# Fitting a helical minibinder to a bacterial thioredoxin

A methionine sits on a helix near the C-terminus of this bacterial thioredoxin, with greasy side chains, a pair of acids and a proline-bearing tail nearby. A 64-residue minibinder lays two helices across this patch. Every structure and binding effect described here is inferred by computation, not observed in an experiment.

Target sequence: MRHAVLLLFVTVVLSGCASQRQAQVERGWIDRAVLMKPEHHQFKETYDSVQVEQPFVQMIKNVADSVSTIVFLGTWCPDSRREVPRFLKTADEAGIPSERIRLYALDRSKKSDDGLSEQYHIERVPTFIFLKHGEEIGRITEVPQVSVEADMVMILAKPR

Starting binder: QKKKKRKKEKIAEKIYDFIKKIYKLYKKYKKRNKKKKNKKVDKIIKKLYRLIIIFVKILKKLQA

Backbone model:
Amino acid sequence: MRHAVLLLFVTVVLSGCASQRQAQVERGWIDRAVLMKPEHHQFKETYDSVQVEQPFVQMIKNVADSVSTIVFLGTWCPDSRREVPRFLKTADEAGIPSERIRLYALDRSKKSDDGLSEQYHIERVPTFIFLKHGEEIGRITEVPQVSVEADMVMILAKPR
Amino acid sequence: QKKKKRKKEKIAEKIYDFIKKIYKLYKKYKKRNKKKKNKKVDKIIKKLYRLIIIFVKILKKLQA
Repeated sequence: MRHAVLLLFVTVVLSGCASQRQAQVERGWIDRAVLMKPEHHQFKETYDSVQVEQPFVQMIKNVADSVSTIVFLGTWCPDSRREVPRFLKTADEAGIPSERIRLYALDRSKKSDDGLSEQYHIERVPTFIFLKHGEEIGRITEVPQVSVEADMVMILAKPR
Repeated sequence: QKKKKRKKEKIAEKIYDFIKKIYKLYKKYKKRNKKKKNKKVDKIIKKLYRLIIIFVKILKKLQA
């Protein structure tokens, strides 16, 4: 009985681990829907439950004109699982169109095959790169100073 | 006209520098309140983020 329970537990864990190892390590440009799949359930769970600070969302509506974002993330990364859904929720509530947000997944090396992560000097995930007219205007690296939405206001409101 | 535009840009930079100072205090008090909630600290946090909102709106109007 004890060995049968252990074998069943090990089988379930190995199946889950094998699936997670193969599916959790996304690489390259991904559609947002990839993060909503069952193998990435923590992204969806956080998106559904997170409460974003509404005064900052309202300010982002007023300052997010022409902004686009490249999000470097690791599907394996707890910080990405926490902050990327919070960013997506913020963007959705602020009315930022999905086409202005591009997601790029990195493995643990944080080096991409196409050199994009090196081009942007990505050393940590998540990294949110904010651009206007193709020019980087600011970034949030790994953990925001206060919150994703608060830090976004400071970046987007900066005079240029 | 060109000189007037540059004056507006310098005023905007000064306003943003002030917003950065408010944001630094906001960060400090948010961090303190995270450790132990305090009604007095909550009141300060509310004042600080309302100041950020007001000055961001002024900055946006100045640059419009």

The methionine is target M154. The binder's helix 1 meets it with Y16, I19, K20 and Y23, while helix 2 runs over target P55, F56, M59 and P159. Each step changes the incumbent, the best design so far, and is compared with it. Changes always refer to the binder.

## Helix 2 beside the target's tail

Step 1 makes L59I, where leucine rests on target P159. What does moving the side chain's branch do?

Prediction: The change is predicted to strengthen binding, and it enters the incumbent. I59 only grazes target A157 and P159, but binder K60 now touches target V63 and trades a backbone hydrogen bond at target N62 for one at L156. Binder K27 also bonds to target Q145. The benefit may come from how the helices settle.

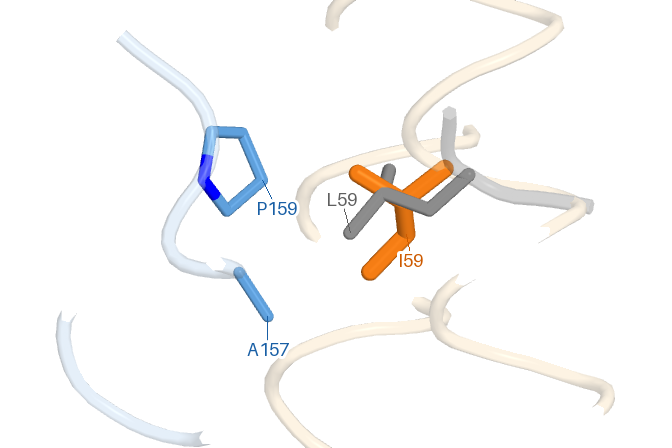
L59I near target A157 and P159, with the old side chain gray, the new one orange and target residues blue. Dashes in these pictures mark polar contacts in a single prediction; the description keeps to bonds found in a majority of the models.

Step 2 makes K57N, replacing a lysine with no steady target contact. How does a short, neutral amide fare?

Prediction: Modelled binding hardly moves, and the incumbent stays. N57 brushes target N62, and binder K60 returns to that residue's backbone, apparently an even exchange.

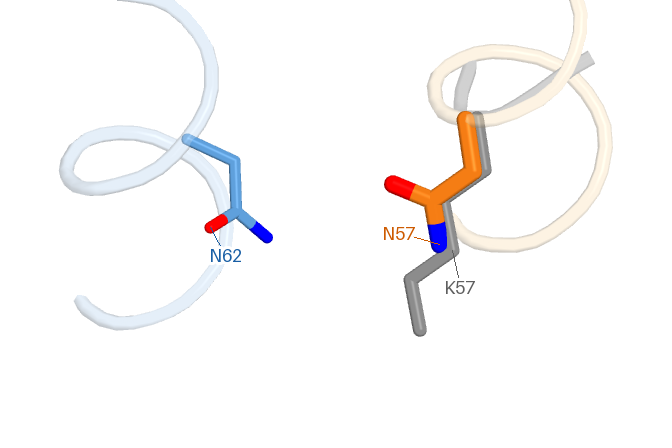
K57N beside target N62.

## The face around target M154 and F56

Step 3 combines Y16Q, Y23I and I53L. Y16 covers target M154 and A157 through P159, hydrogen-bonding to the M154 backbone. Y23 lies on target V146, A150 and M154 and bonds to D151, while I53 touches target P55 and M59. Can aliphatic and amide side chains do these jobs?

Prediction: The trio is predicted to weaken binding greatly, and no reliable pose emerges. Losing both aromatic rings is a plausible cause, though the changes cannot be separated.

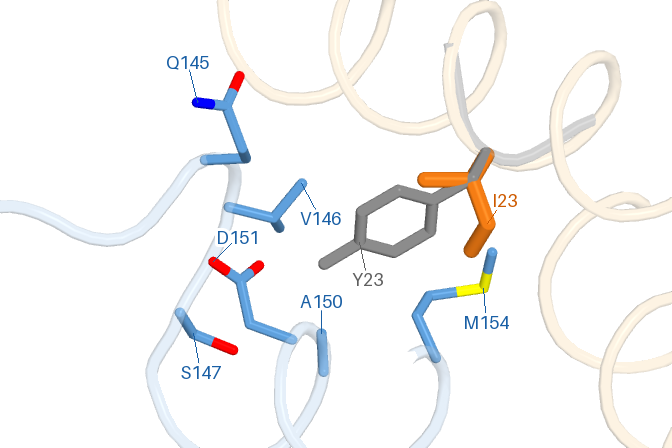
Y23I, laid onto the earlier pose, with target V146, A150, D151 and M154.

Step 4 tries A12F, K20M and I59N. A12 touches target P159, K20 skims target M154, and I59 grazes target A157 and P159. What follows from a greasier helix 1 and a more polar helix 2?

Prediction: Computed binding weakens sharply and the binder shifts. F12 takes over the target's M154 and tail, M20 reaches target F56 and V146, and N59 meets target P159. Binder Y16 loses its backbone bond and part of its packing, suggesting that the new ring displaces it.

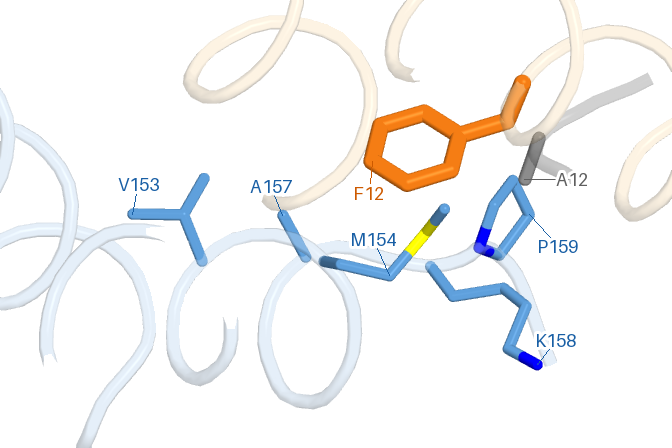
A12F, with the old binder laid onto the new pose, near target M154, A157, K158 and P159.

Step 5 brings K30R, Y49Q and I53L. K30 forms a salt bridge with target E53 and touches V146. Y49 lies on target P55 and F56, and I53 on target P55 and M59. How does the patch respond?

Prediction: This set is predicted to strengthen binding, and all three changes carry forward. R30 and Q49 keep their predecessors' partners, while L53 adds target F56. Binder V56 gains target V153, and binder Y23 bonds to the target's A150 backbone, although binder Y26 and K27 lose hydrogen bonds. Snugger nonpolar packing may explain it, but no single change can be credited.

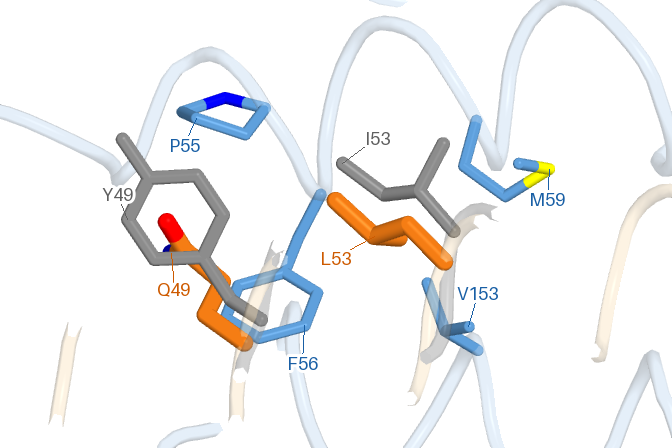
I53L and Y49Q against target P55, F56, M59 and V153.

Step 6 makes Y16D, R30K and Q49F. Y16 spans the target's M154 and tail, R30 pairs with target E53, and Q49 rests on target P55 and F56. What happens when one site gives up a ring and another gains one?

Prediction: A large weakening is predicted, with no dependable pose. Lysine at 30 and a ring at 49 were accommodated earlier, so suspicion falls on aspartate, a short charged group facing a largely nonpolar surface.

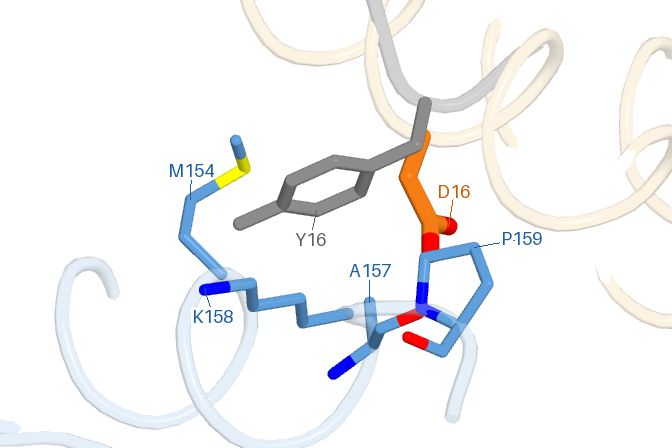
Y16D, laid onto the earlier pose, facing target M154, A157, K158 and P159.

## From target V63 to the binder's loop

Step 7 joins E13K, L25K and K60Q. E13 touches target P159, and L25 has no steady partner on the target. K60 touches target V63, bonds to the L156 backbone and sits near the like-charged target K132. Does rearranging these charges matter?

Prediction: Binding is expected to stay much the same, so the incumbent remains. K13 still meets target P159, K25 finds no partner, and Q60 keeps only target V63. Losing a hydrogen bond may offset the relief from repulsion.

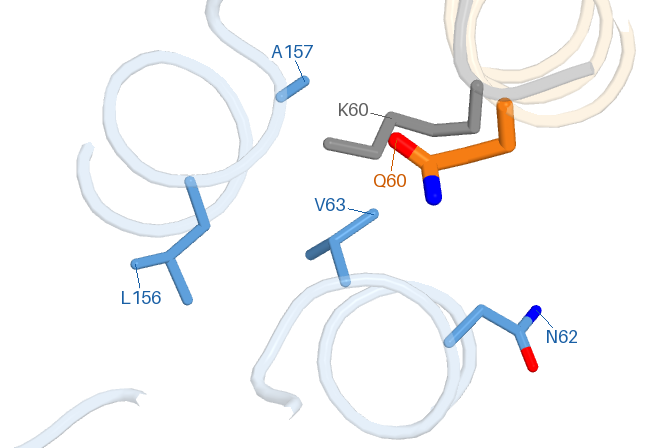
K60Q near target N62, V63, L156 and A157.

Step 8 applies A12V, Q49K and L53A. A12 touches target P159, Q49 lies on target P55 and F56, and L53 covers that pair plus target M59. What is the balance of a new charge and resized nonpolar groups?

Prediction: Together they are predicted to weaken binding. V12 keeps target P159 and K49 adds a salt bridge to target E53, but A53 reaches only target M59. Binder V56 also loses target V153 and A157. The salt bridge seemingly cannot repay the lost packing.

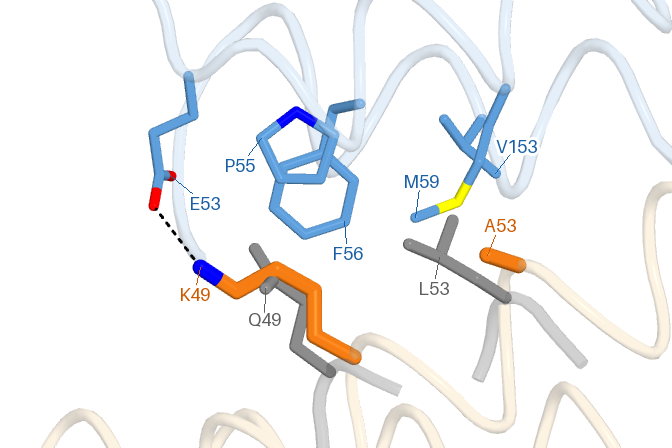
Q49K and L53A with target E53, P55, F56, M59 and V153.

Step 9 makes K36E in the binder's loop, where lysine has no lasting target contact. Does reversing the charge register?

Prediction: The computed effect is negligible, and the change is not kept. E36 has no partner either, probably being too far from the target.

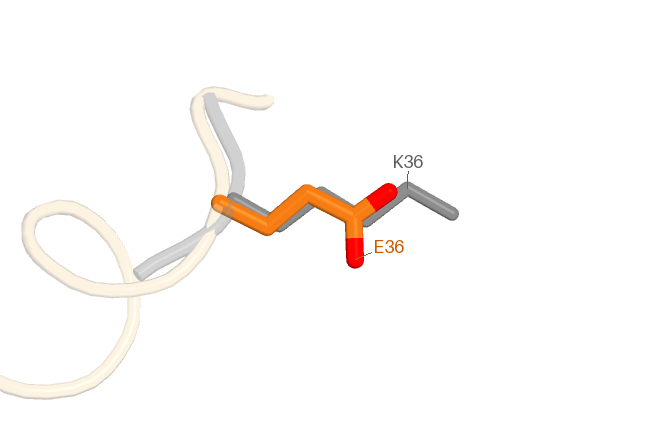
K36E, with no target residue close enough to draw.

## The two helices and the target's acids

Step 10 groups Y16F, Y23R and I59G. Y16 bonds to the target's M154 backbone, Y23 packs between target V146 and M154 while bonding to A150 and D151, and I59 grazes the target's tail. Can arginine make use of target D151?

Prediction: Modelled binding becomes far weaker, and the binder finds no convincing placement. Both tyrosine hydroxyls are gone and glycine may loosen helix 2, so the cause is unresolved.

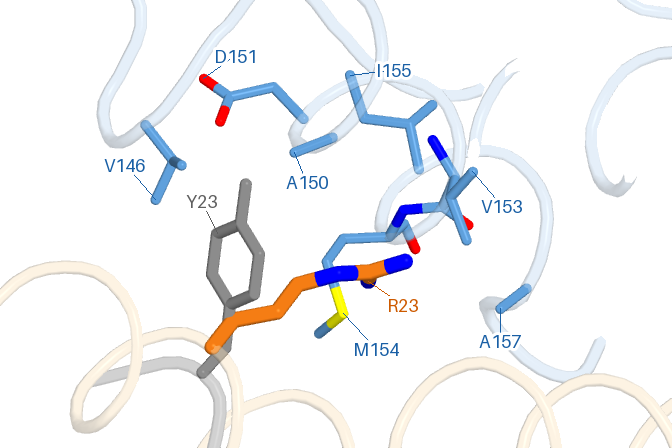
Y23R, laid onto the earlier pose, near target V146, A150, D151 and M154.

Step 11 makes K43R on helix 2, at a lysine without a steady target partner. What does a different positive group offer?

Prediction: Predicted binding is essentially unchanged, and the incumbent stands. R43 makes no steady contact, and a regained bond from binder K27 to target Q145 brings no evident benefit.

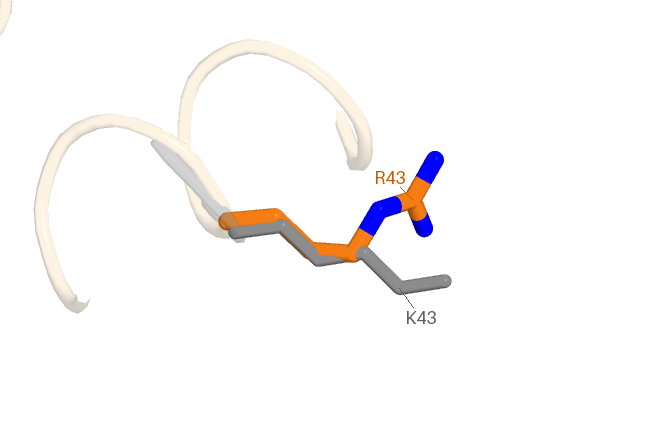
K43R, with no target residue within drawing range.

Step 12 tests K20Y, Y26R and Q63Y. K20 skims target M154, Y26 lies on target F56 and V146, and Q63 touches target P159. How does redistributing the tyrosines work out?

Prediction: The combination is predicted to weaken binding severely, leaving the pose uncertain. Removing Y26 may uncover a nonpolar patch, or the new rings may crowd the interface.

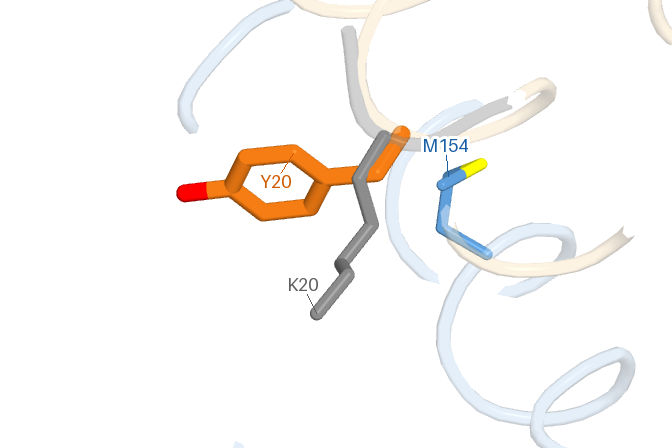
K20Y, laid onto the earlier pose, beside target M154.

Step 13 makes Y16F, R30D and I59V. Y16 packs along the target's tail and bonds to its M154 backbone, R30 bridges to target E53, and I59 lightly meets target A157 and P159. What do these smaller side chains do?

Prediction: Binding is computed to weaken greatly. F16 keeps the packing without the hydrogen bond, and V59 behaves like isoleucine. D30 puts a negative charge beside target E53, and binder Y23 loses its backbone bonds. Turning attraction into repulsion is a likely contributor.

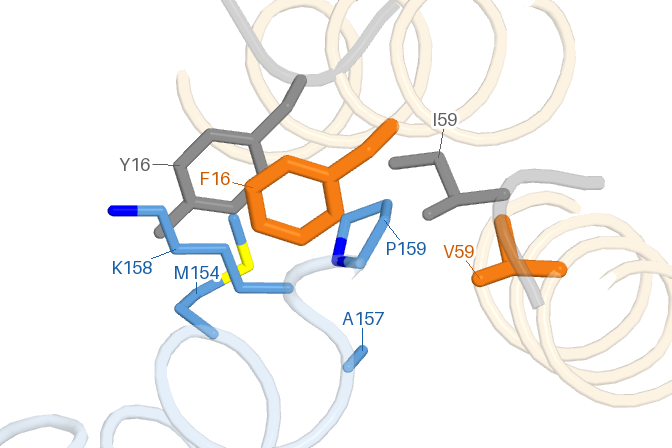
Y16F and I59V with target M154, A157, K158 and P159.

Step 14 combines Y23K, R30E and Q63E. Y23 packs on target M154 and bonds to D151, R30 pairs with target E53, and Q63 rests on target P159. How does this charge pattern suit the site?

Prediction: Much weaker binding is expected, and no trustworthy pose appears. Lysine lacks the ring's flat surface, and E30 would probably repel target E53.

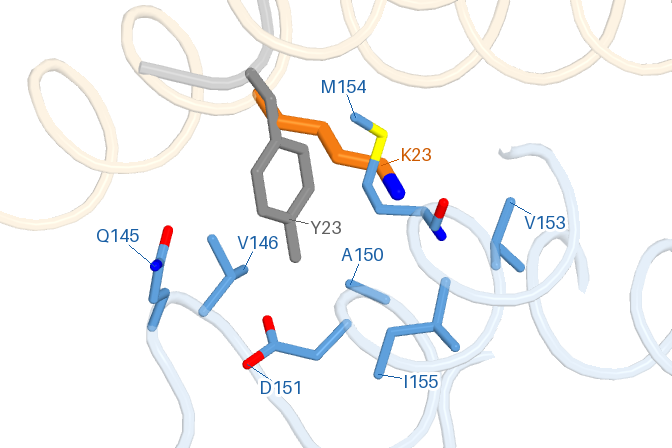
Y23K, laid onto the earlier pose, among target V146, A150, D151 and M154.

Step 15 makes K20H, Y23Q and I52V. K20 and I52 both skim target M154, while Y23 packs there and bonds to target A150 and D151. Can glutamine stand in for tyrosine?

Prediction: These changes are predicted to weaken binding by a wide margin. H20 and Q23 touch target M154 and V52 meets target M59, but tyrosine's hydrogen bonds vanish. Binder Q49 and L53 also lose some packing. Glutamine may be too small to fill this space.

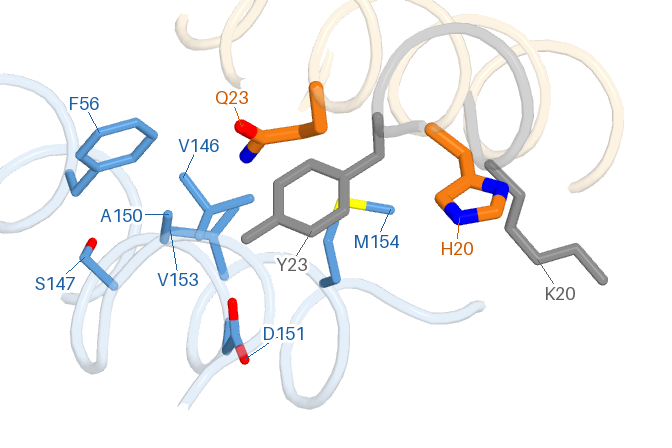
Y23Q and K20H near target V146, A150, D151 and M154.

## Target M59, M154 and their neighbors

Step 16 makes K60Q alone. The lysine touches target V63, bonds to the L156 backbone and lies near target K132. What is its charge worth?

Prediction: Modelled binding holds level, and K60 stays. Q60 keeps target V63 and sheds both the bond and the repulsion, as in step 7, perhaps with cancelling effects.

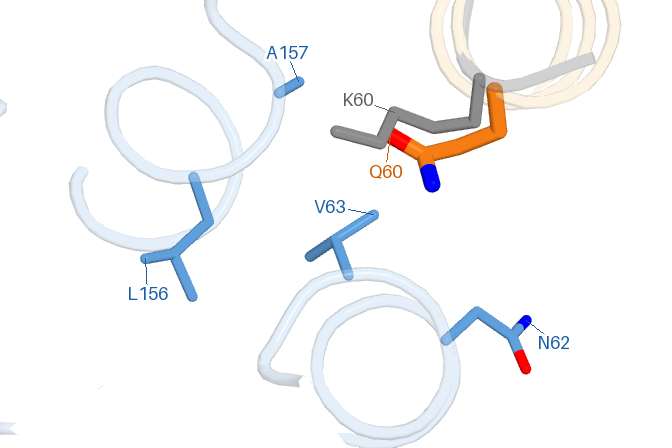
K60Q beside target N62, V63, L156 and A157.

Step 17 tries I52T, L53R and Q63E. I52 skims target M154, L53 covers target P55, F56 and M59, and Q63 touches target P159. How does a more polar helix 2 fare?

Prediction: Computed binding weakens drastically and the pose moves. T52 touches target M59, but R53 and E63 have no steady partners, and binder Y23 loses its backbone bonds. Arginine probably cannot settle on the greasy patch that leucine covers.

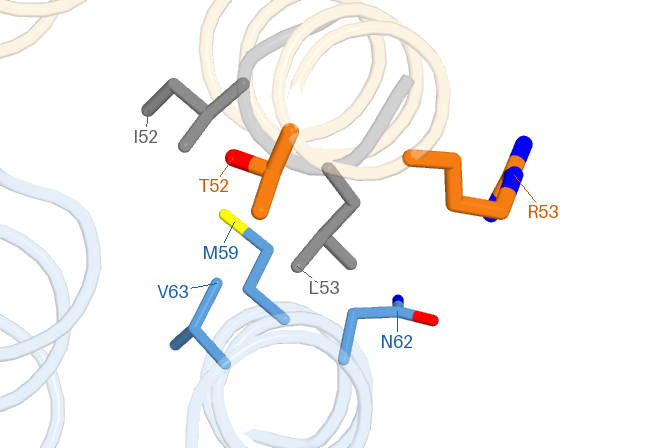
L53R and I52T, with the old binder laid onto the new pose, near target M59, N62 and V63.

Step 18 makes Y23E alone, replacing the ring that lies on target V146, A150 and M154 and bonds to A150 and D151. What does an acid do here?

Prediction: This single change is predicted to weaken binding greatly. E23 still touches target V146 and M154, but loses the hydrogen bonds and faces the like-charged target D151. Binder L53 also slips off target P55 and F56. Repulsion may add to the cost of losing the ring, a loss shared by every variant here.

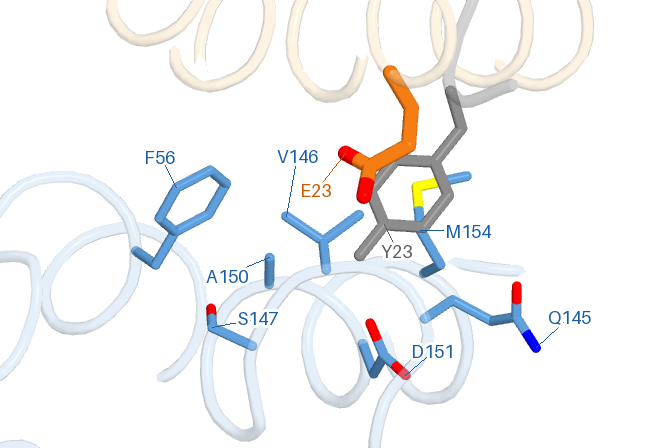
Y23E with target V146, A150, D151 and M154.

## What the site asks of a binder

The best design carries K30R, Y49Q, I53L and L59I. It is predicted to bind far more strongly than the start, with a confidently modelled interface.

Final binder: QKKKKRKKEKIAEKIYDFIKKIYKLYKKYRKRNKKKKNKKVDKIIKKLQRLILIFVKIIKKLQA

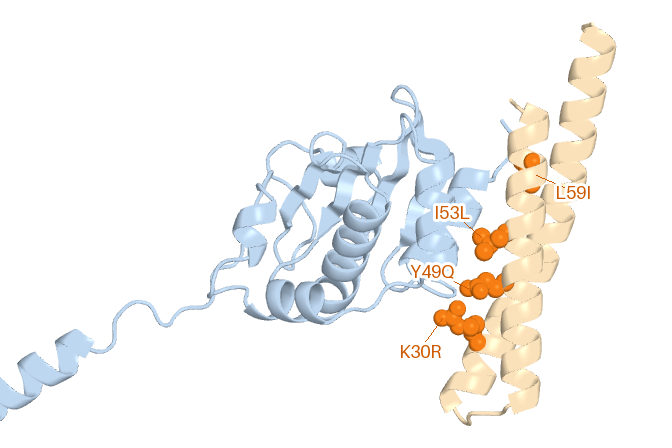
The final complex, with the target pale blue, the binder pale orange and side chains that differ from the start as orange spheres.

The predictions favor tyrosines at binder positions 16 and 23, flanking target M154, each combining a packing ring with hydrogen bonding. Only position 23 is changed in isolation, so its case is firmer. They also favor a positive residue at binder 30 facing target E53, and leucine at binder 53 over target P55, F56 and M59. Binder Y26 and V56 extend the nonpolar cover, and isoleucine is preferred to leucine at binder 59. Binder positions 36, 43, 57 and 60 tolerate the changes tried.

The predictions disfavor an acid at binder 23, beside target D151. With less certainty, because these changes come in groups, they also argue against acids at binder 16 and 30, a bulky ring at 12, and a tiny or charged side chain at 53.